# Redesigning a nanobody against a glyoxalase-family enzyme

The starting design is a 123-residue nanobody that sits along a strand of its target, a catechol 2,3-dioxygenase-like lactoylglutathione lyase family enzyme from Actinomycetes. Every structure here is a computer model, and every effect on binding is predicted by scoring those models, with nothing measured.

Target sequence: MIPTLAGVHHLKLPVSDLARSVDWYRTRLGYTVAVEFHEQGVLMGVGLRHPAGGPMLALRLYPEKAAAAAGFDYFSIGVPDKQAMEALAEHLDALGDSHAGVHFATTGWILPELHDPDGHEIRFYTIESHTALGEDTLRVDNPRETAEARERDGHTPQGSA

Starting nanobody: EVQLVESGGGLVKPGGSLRLSCAASGFTLSDYLMAWFRQAPGKEREFVSAIWRLGVTNYADSVKGRFTISRDNAKNSLYLQMNSLRAEDTAVYYCAANLGSIITTDLGSFDVWGQGTLVTVSS

Modelled complex:
């Protein structure tokens, strides 16, 4: 018998600058500060919670590990549906953040290639499922292409789902 | 000795303004989570506003847009500017500090409290 678990309690990311990262997650994604962690009088971590729920996102001051952890999309943040994902993309555009736009993926829609101040990819996935039929949903309106397909464009080649 | 002393309370008409002050001694106020709570007669003490070490501010829904928390590091003091006061804002207002290692805005996590200053909003 597997003992009873309650799912993911919290997620943790190393960061190089707590103030900068807290401001980024608050302004882009709507996180709020729920807890500060002090070690010997020094602020070493901040726990963020989202008003819509989900596990706490803990930011840990650790510059060396932040550099080492950059570039990978460790988890995805849920978005209710495609319309909400498109609104998120517009919000990020208004803030001047670079991202790859909304893409058709295996079970829903994604918004890939948004990076936080330390280069962690914060990826989004819709809770809404799409159909496998998808005439128009099979057309990828990806603003980026694979590296071999691009003559000179600087898009980072990330596959769609 | 760690102390917090509130001042600035008083009687004010609805729609008026007051500024509460809280002087801290025995610790550096800006290194910690500071908060205002209030307690109306016969009610439990409730959260009003907080300012985190990083400078982030939080407000209870009932005061958002009307109250502003701030701090002055040179004077080691915390402030609450209260505008557009209403009768339901009548309460004893308390300054509080969370000096622990795990810092939250839960009422029970605050270690140091002032004695309170009375704000009465009445016609």
């Amino acid at each position: 018998m597997i003992p009873t678990l309650a799912g993911v309690h919290h997620l943790k990311l190393p960061v190089s600058d707590l103030a900068r990262s807290v401001d980024w997650y608050r302004t882009r994604l709507g996180y709020t500060v729920a807890v500060e962690f002090h070690e010997q009088g020094v602020l070493m971590g901040v726990g963020l919670r989202h008003p819509a729920g989900g596990p706490m996102l803990a930011l840990r001051l650790y510059p060396e590990k932040a550099a080492a952890a950059a570039g990978f999309d460790y988890f995805s943040i849920g978005v209710p549906d495609k319309q909400a994902m498109e609104a998120l993309a517009e919000h990020l555009d208004a803030l001047g953040d670079s991202h790859a736009g909304v893409h058709f993926a295996t079970t829903g829609w994604i918004l890939p290639e948004l990076h936080d101040p330390d280069g962690h990819e914060i990826r989004f996935y819709t809770i809404e499922s799409h159909t496998a039929l998808g005439e128009d949903t099979l057309r990828v309106d990806n603003p980026r292409e694979t590296a071999e397909a691009r003559e000179r464009d600087g898009h980072t080649p990330q596959g769609s789902a | 000795e760690v102390q917090l002393v509130e001042s600035g309370g008083g009687l004010v008409k609805p729609g008026g303004s007051l500024r509460l002050s809280c002087a801290a001694s025995g610790f550096t106020l800006s290194d910690y989570l500071m908060a205002w709570f209030r307690q109306a007669p016969g009610k439990e003490r409730e959260f009003v506003s907080a300012i985190w070490r990083l400078g982030v501010t939080n407000y209870a829904d009932s005061v958002k847009g009307r109250f502003t928390i701030s701090r002055d590091n040179a004077k080691n003091s915390l402030y609450l500017q209260m505008n557009s006061l209403r009768a339901e804002d009548t309460a004893v207002y308390y300054c509080a500090a969370n000096l622990g290692s795990i810092i939250t805005t839960d009422l029970g996590s605050f270690d140091v409290w002032g004695q309170g200053t009375l704000v009465t909003v009445s016609s």

Residues are numbered sequentially along each chain, without an antibody numbering scheme. In the nanobody's CDR2 loop, W52 lies across target residues V33 through E36. R53 rests against the target's H38 and hydrogen-bonds to its G41 backbone, L54 nestles among target residues A19, V22 and L43, and V56 meets the target's R26 and V33. The backbones of R53 and L54 also bond to target E36.

In CDR3, S101 and I103 pair backbone to backbone with the target's H38 and E36, respectively. I102 leans on target F37, and T104 on target V35. Each mutant is built from the incumbent, the best design so far, and compared with it.

Mutant 1. What does S101G do in CDR3? Prediction: it scores below the starting design, which remains the incumbent. Serine's backbone bonds to that of the target's H38, whereas the mutant cannot be placed reliably on the target. Glycine could make the same bond, so the contacts do not explain the drop.

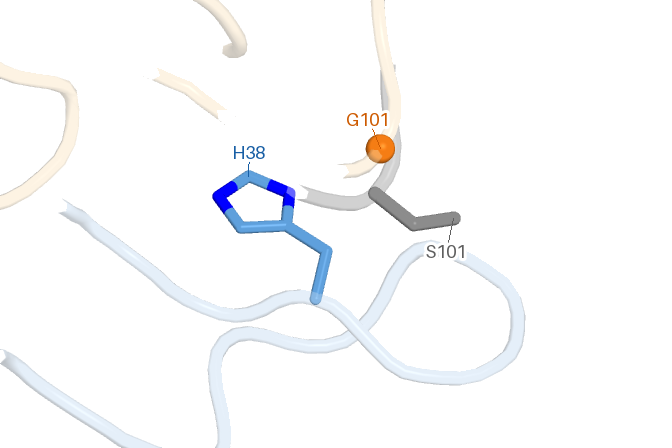
S101G beside target H38, with the old side chain in gray, the new residue in orange and the target's residues in blue. Only one of the repeated predictions is pictured each time, with dashes for its possible hydrogen bonds; a bond that most other predictions lack is treated as absent in the text.

Mutant 2. How does T104S, further along CDR3, compare? Prediction: the mutant scores below the incumbent and is set aside. Threonine rests against the target's V35, and with serine no convincing binding position emerges. Serine keeps the hydroxyl but lacks the methyl group, which may be what suits the nonpolar valine.

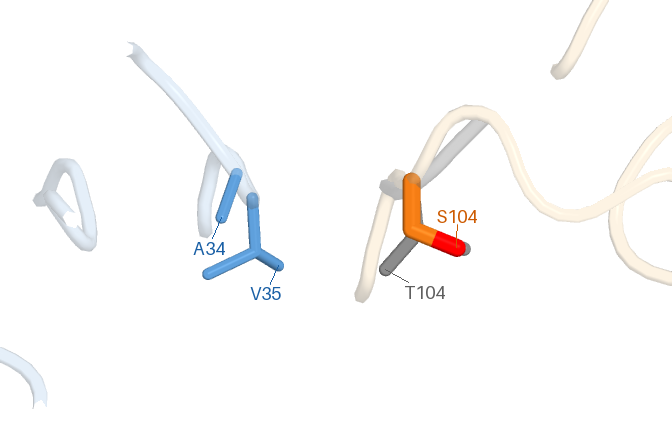
T104S near target residues A34 and V35.

Mutant 3. What happens when I103G removes a CDR3 side chain? Prediction: it scores far above the starting design and becomes the incumbent. Isoleucine presses against the target's E36 and H38. Glycine gives up that packing but keeps the backbone bond to E36, and the nanobody's S101 now settles against H38. A branched, oily side chain may be an awkward partner for these polar residues.

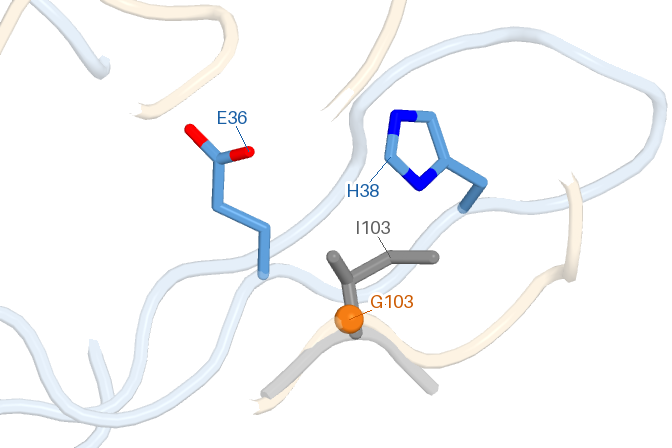
I103G with target residues E36 and H38.

Mutant 4. Does L107I, later in CDR3, make a difference? Prediction: it scores about level with the incumbent, so leucine stays. Neither residue makes lasting contact with the target, which probably explains why exchanging such similar side chains matters little.

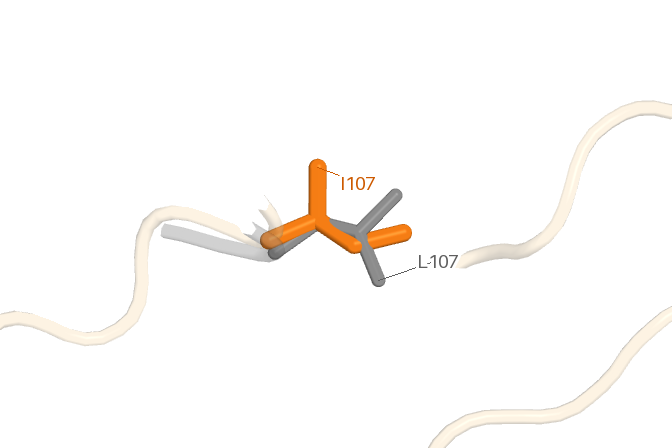
L107I, with no target residue close enough to draw.

Mutant 5. What is the effect of L54K in CDR2? Prediction: this mutant scores far below the incumbent. Leucine occupies a nonpolar patch formed by the target's L18, A19, V22 and L43, and its backbone bonds to E36. The lysine version has no dependable fit, plausibly because its charge would have to shed water to enter those hydrocarbon surroundings.

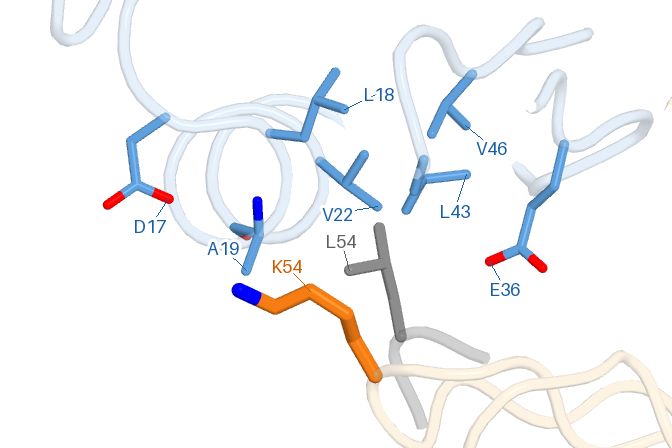
L54K laid onto the incumbent's pose, near target residues including L18, A19, V22 and L43.

Mutant 6. How do V56W, G100Y and G103E fare together? Prediction: the combination scores far below the incumbent. Beforehand, V56 touches the target's R26 and V33, G100 only grazes target H38, and G103 pairs with the target's E36 backbone. Afterward, the nanobody's placement is uncertain. The new rings may crowd the interface, or glutamate may repel E36, but no substitution can be singled out.

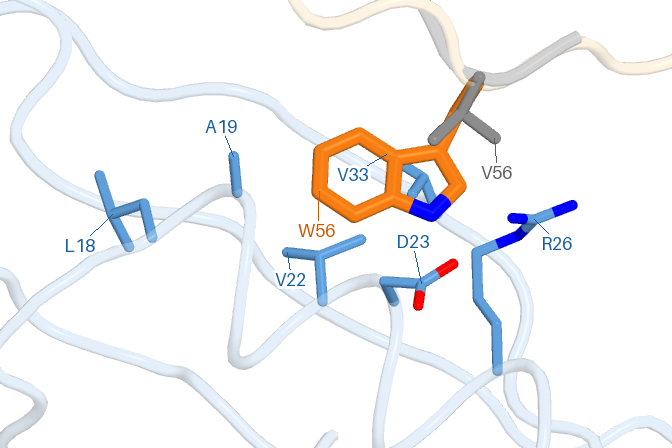
V56W laid onto the incumbent's pose, near target residues including V22, D23, R26 and V33.

Mutant 7. What does the added methyl group of S101T do? Prediction: the two designs score much the same, and serine is retained. Threonine preserves the backbone pairing with the target's H38, trading serine's packing on that residue for further hydrogen bonding. The pairing they share may matter more than the side chain.

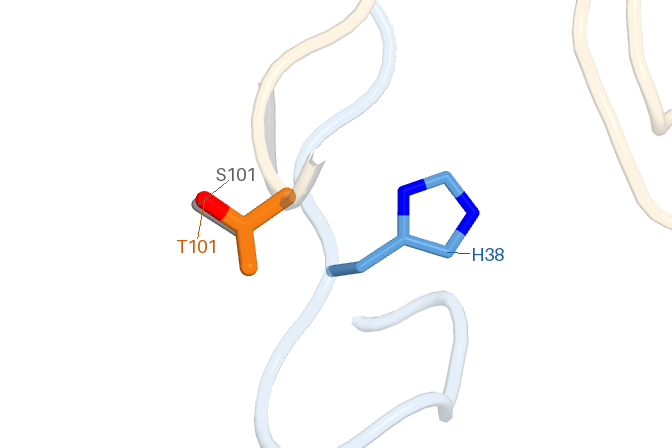
S101T beside target H38.

Mutant 8. What happens with G103H? Prediction: it scores above the incumbent and takes its place. Glycine offers only the backbone bond to the target's E36. Histidine keeps it, adds a side-chain hydrogen bond to E36, and lies against both E36 and H38. It reaches the same neighbors as the original isoleucine, but its polar ring appears to suit them better.

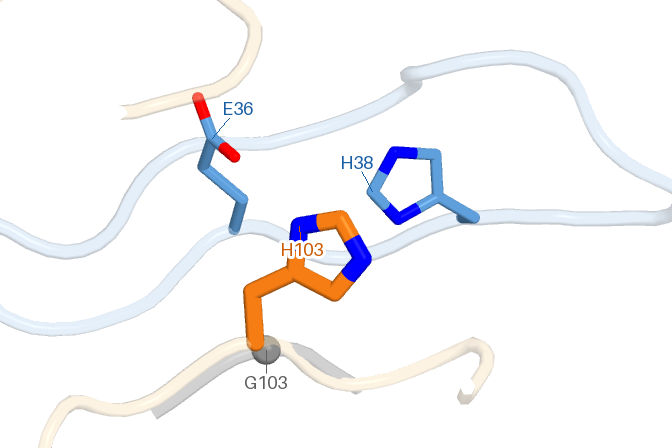
G103H with target residues E36 and H38.

Mutant 9. How does the design respond to W52S in CDR2? Prediction: the mutant scores far below the incumbent. Tryptophan spreads over the target's V33, A34, V35 and E36, while the serine version yields no trustworthy complex. So small a side chain cannot cover that stretch of strand, and the lost packing is the likely cost.

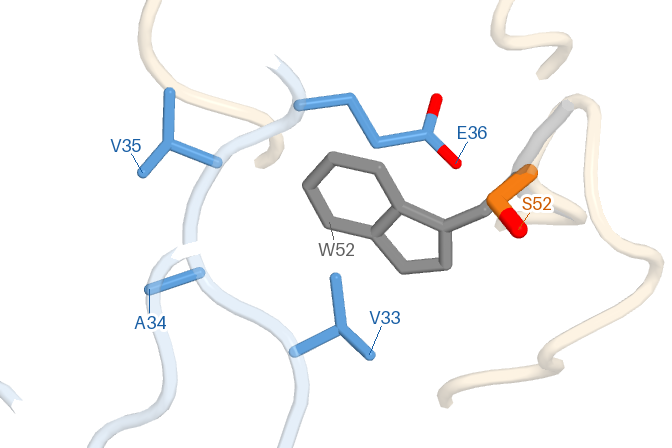
W52S laid onto the incumbent's pose, with target residues V33 through E36.

Mutant 10. What comes of combining R53H, L54K and I102L? Prediction: together they score far below the incumbent. In the incumbent, R53 hydrogen-bonds to the target's H38 and G41, L54 fills the nonpolar patch, and I102 contacts target F37. The mutant's position is too uncertain to assign new contacts. L54K is very damaging alone and could account for the result, leaving the other substitutions unjudged.

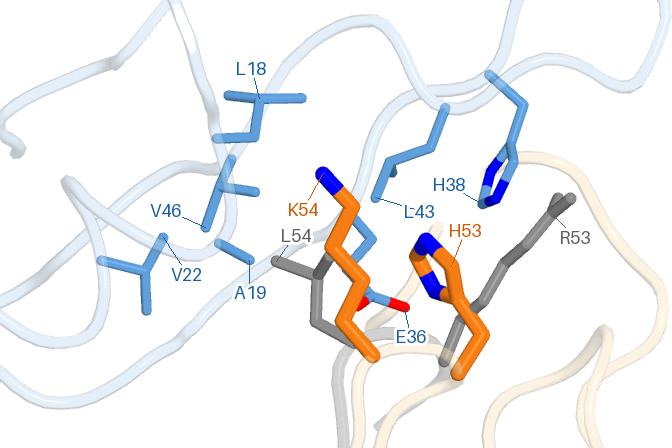
L54K and R53H laid onto the incumbent's pose, near target residues including A19, V22, H38 and L43.

Mutant 11. What about R53Y, L99M and H103R together? Prediction: this mutant scores above the incumbent, and all three substitutions carry forward. Y53 gives up arginine's hydrogen bonds to the target's H38 and G41, but keeps the backbone bond to E36 and packs against L43 as well as H38. R103 retains the backbone pairing with target E36 and the packing on H38, while its side chain leaves E36 and hydrogen-bonds to H38. Position 99 has no stable target contact before or after.

Elsewhere, the nanobody's N58 gains a bond to the target's V33 backbone, and S101 loses a hydrogen bond to target H38, though their backbone pairing survives. Tyrosine's broad ring and arginine's reach could both help, but their contributions cannot be separated.

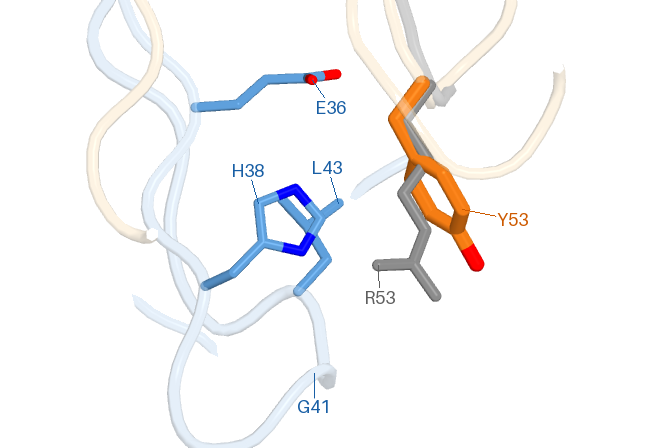
R53Y among target residues E36, H38, G41 and L43.

Mutant 12. What does S101G do in this background? Prediction: it scores on a par with the incumbent, which keeps its serine. Glycine makes the same backbone bond to the target's H38, so the side chain seems dispensable here. The same substitution hurts the starting design, suggesting that its effect depends on the surrounding interface.

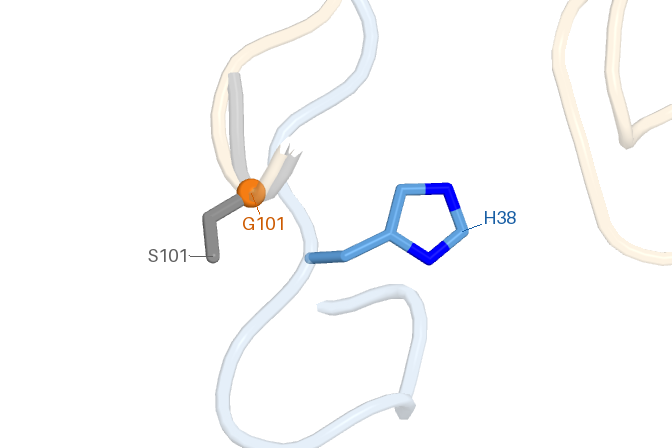
S101G next to target H38.

Mutant 13. How do Y53L, L54F and N58W work out in CDR2? Prediction: the trio scores far below the incumbent, with no well-defined complex. The original residues all touch the target: Y53 at H38 and L43, L54 at A19, V22 and L43, and N58 at the V33 backbone. Phenylalanine may be too bulky for the patch, and tryptophan may forfeit asparagine's bond, but the blame cannot be apportioned.

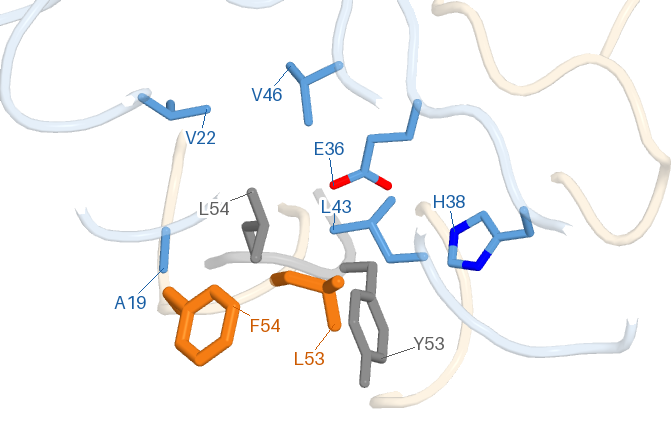
L54F and Y53L laid onto the incumbent's pose, near target residues including A19, V22, H38 and L43.

Mutant 14. What does R103Y do on its own? Prediction: the tyrosine version scores far below the incumbent. It holds the backbone pairing with the target's E36 and lies against E36 and H38, but arginine's hydrogen bond to H38 is gone. As with isoleucine, bulk without a side-chain hydrogen bond seems a poor match for this polar spot. Losing a positive charge near the acidic E36 may also contribute.

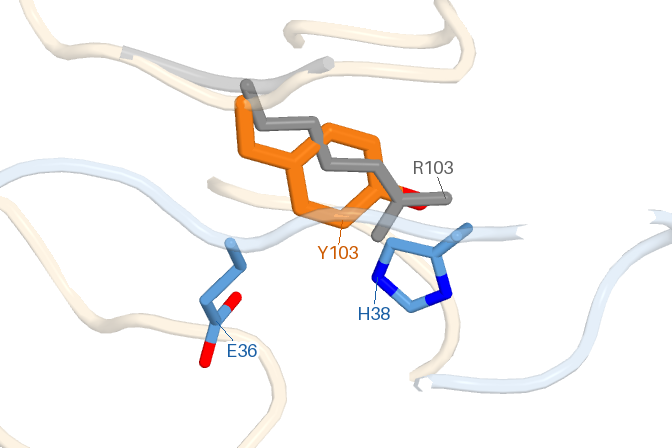
R103Y with target residues E36 and H38.

Mutant 15. What is the joint effect of W52Y, Y53M and R103N? Prediction: the mutant scores far below the incumbent. Y52 bonds to the target's A34 backbone but loses tryptophan's contact with V35. M53 keeps tyrosine's contacts and adds packing on target E36, while N103 hydrogen-bonds to target E36 and H38 but no longer packs against H38. Reduced coverage or the lost charge may outweigh the new bonds, though the contacts do not settle the cause.

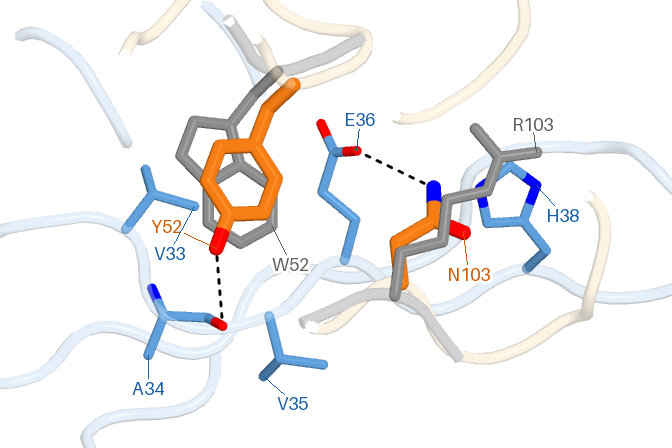
W52Y and R103N with target residues V33 through E36 and H38.

The best design overall is mutant 11, which scores far above the start and has a confidently predicted interface. It differs from the starting nanobody by R53Y, L99M and I103R, the last reached by way of glycine and histidine.

Final nanobody: EVQLVESGGGLVKPGGSLRLSCAASGFTLSDYLMAWFRQAPGKEREFVSAIWYLGVTNYADSVKGRFTISRDNAKNSLYLQMNSLRAEDTAVYYCAANMGSIRTTDLGSFDVWGQGTLVTVSS

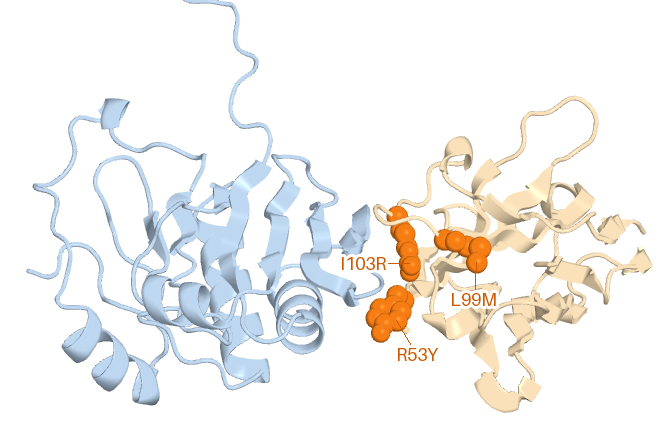
The whole final complex, with the target in pale blue, the nanobody in pale orange and the side chains that differ from the start as orange spheres.

For this target, the predictions favor a binder that follows the strand from V33 to H38, with nanobody positions 101 and 103 pairing with its backbone. They favor a broad tryptophan at 52, leucine at 54 for the nonpolar patch, and threonine over serine at 104. At 103, the preferred side chains both pack and hydrogen-bond at the target's E36 or H38, as histidine and arginine do. The binder's Y53, V56, N58 and I102 complete the modelled interface, although none of those positions is varied alone.

The predictions argue against shrinking 52 to serine, putting lysine at 54, or filling 103 with a bulky side chain that only packs. Small changes at 101 and 107 bring no predicted gain, and extra hydrogen bonds do not guarantee stronger predicted binding when other contacts are given up.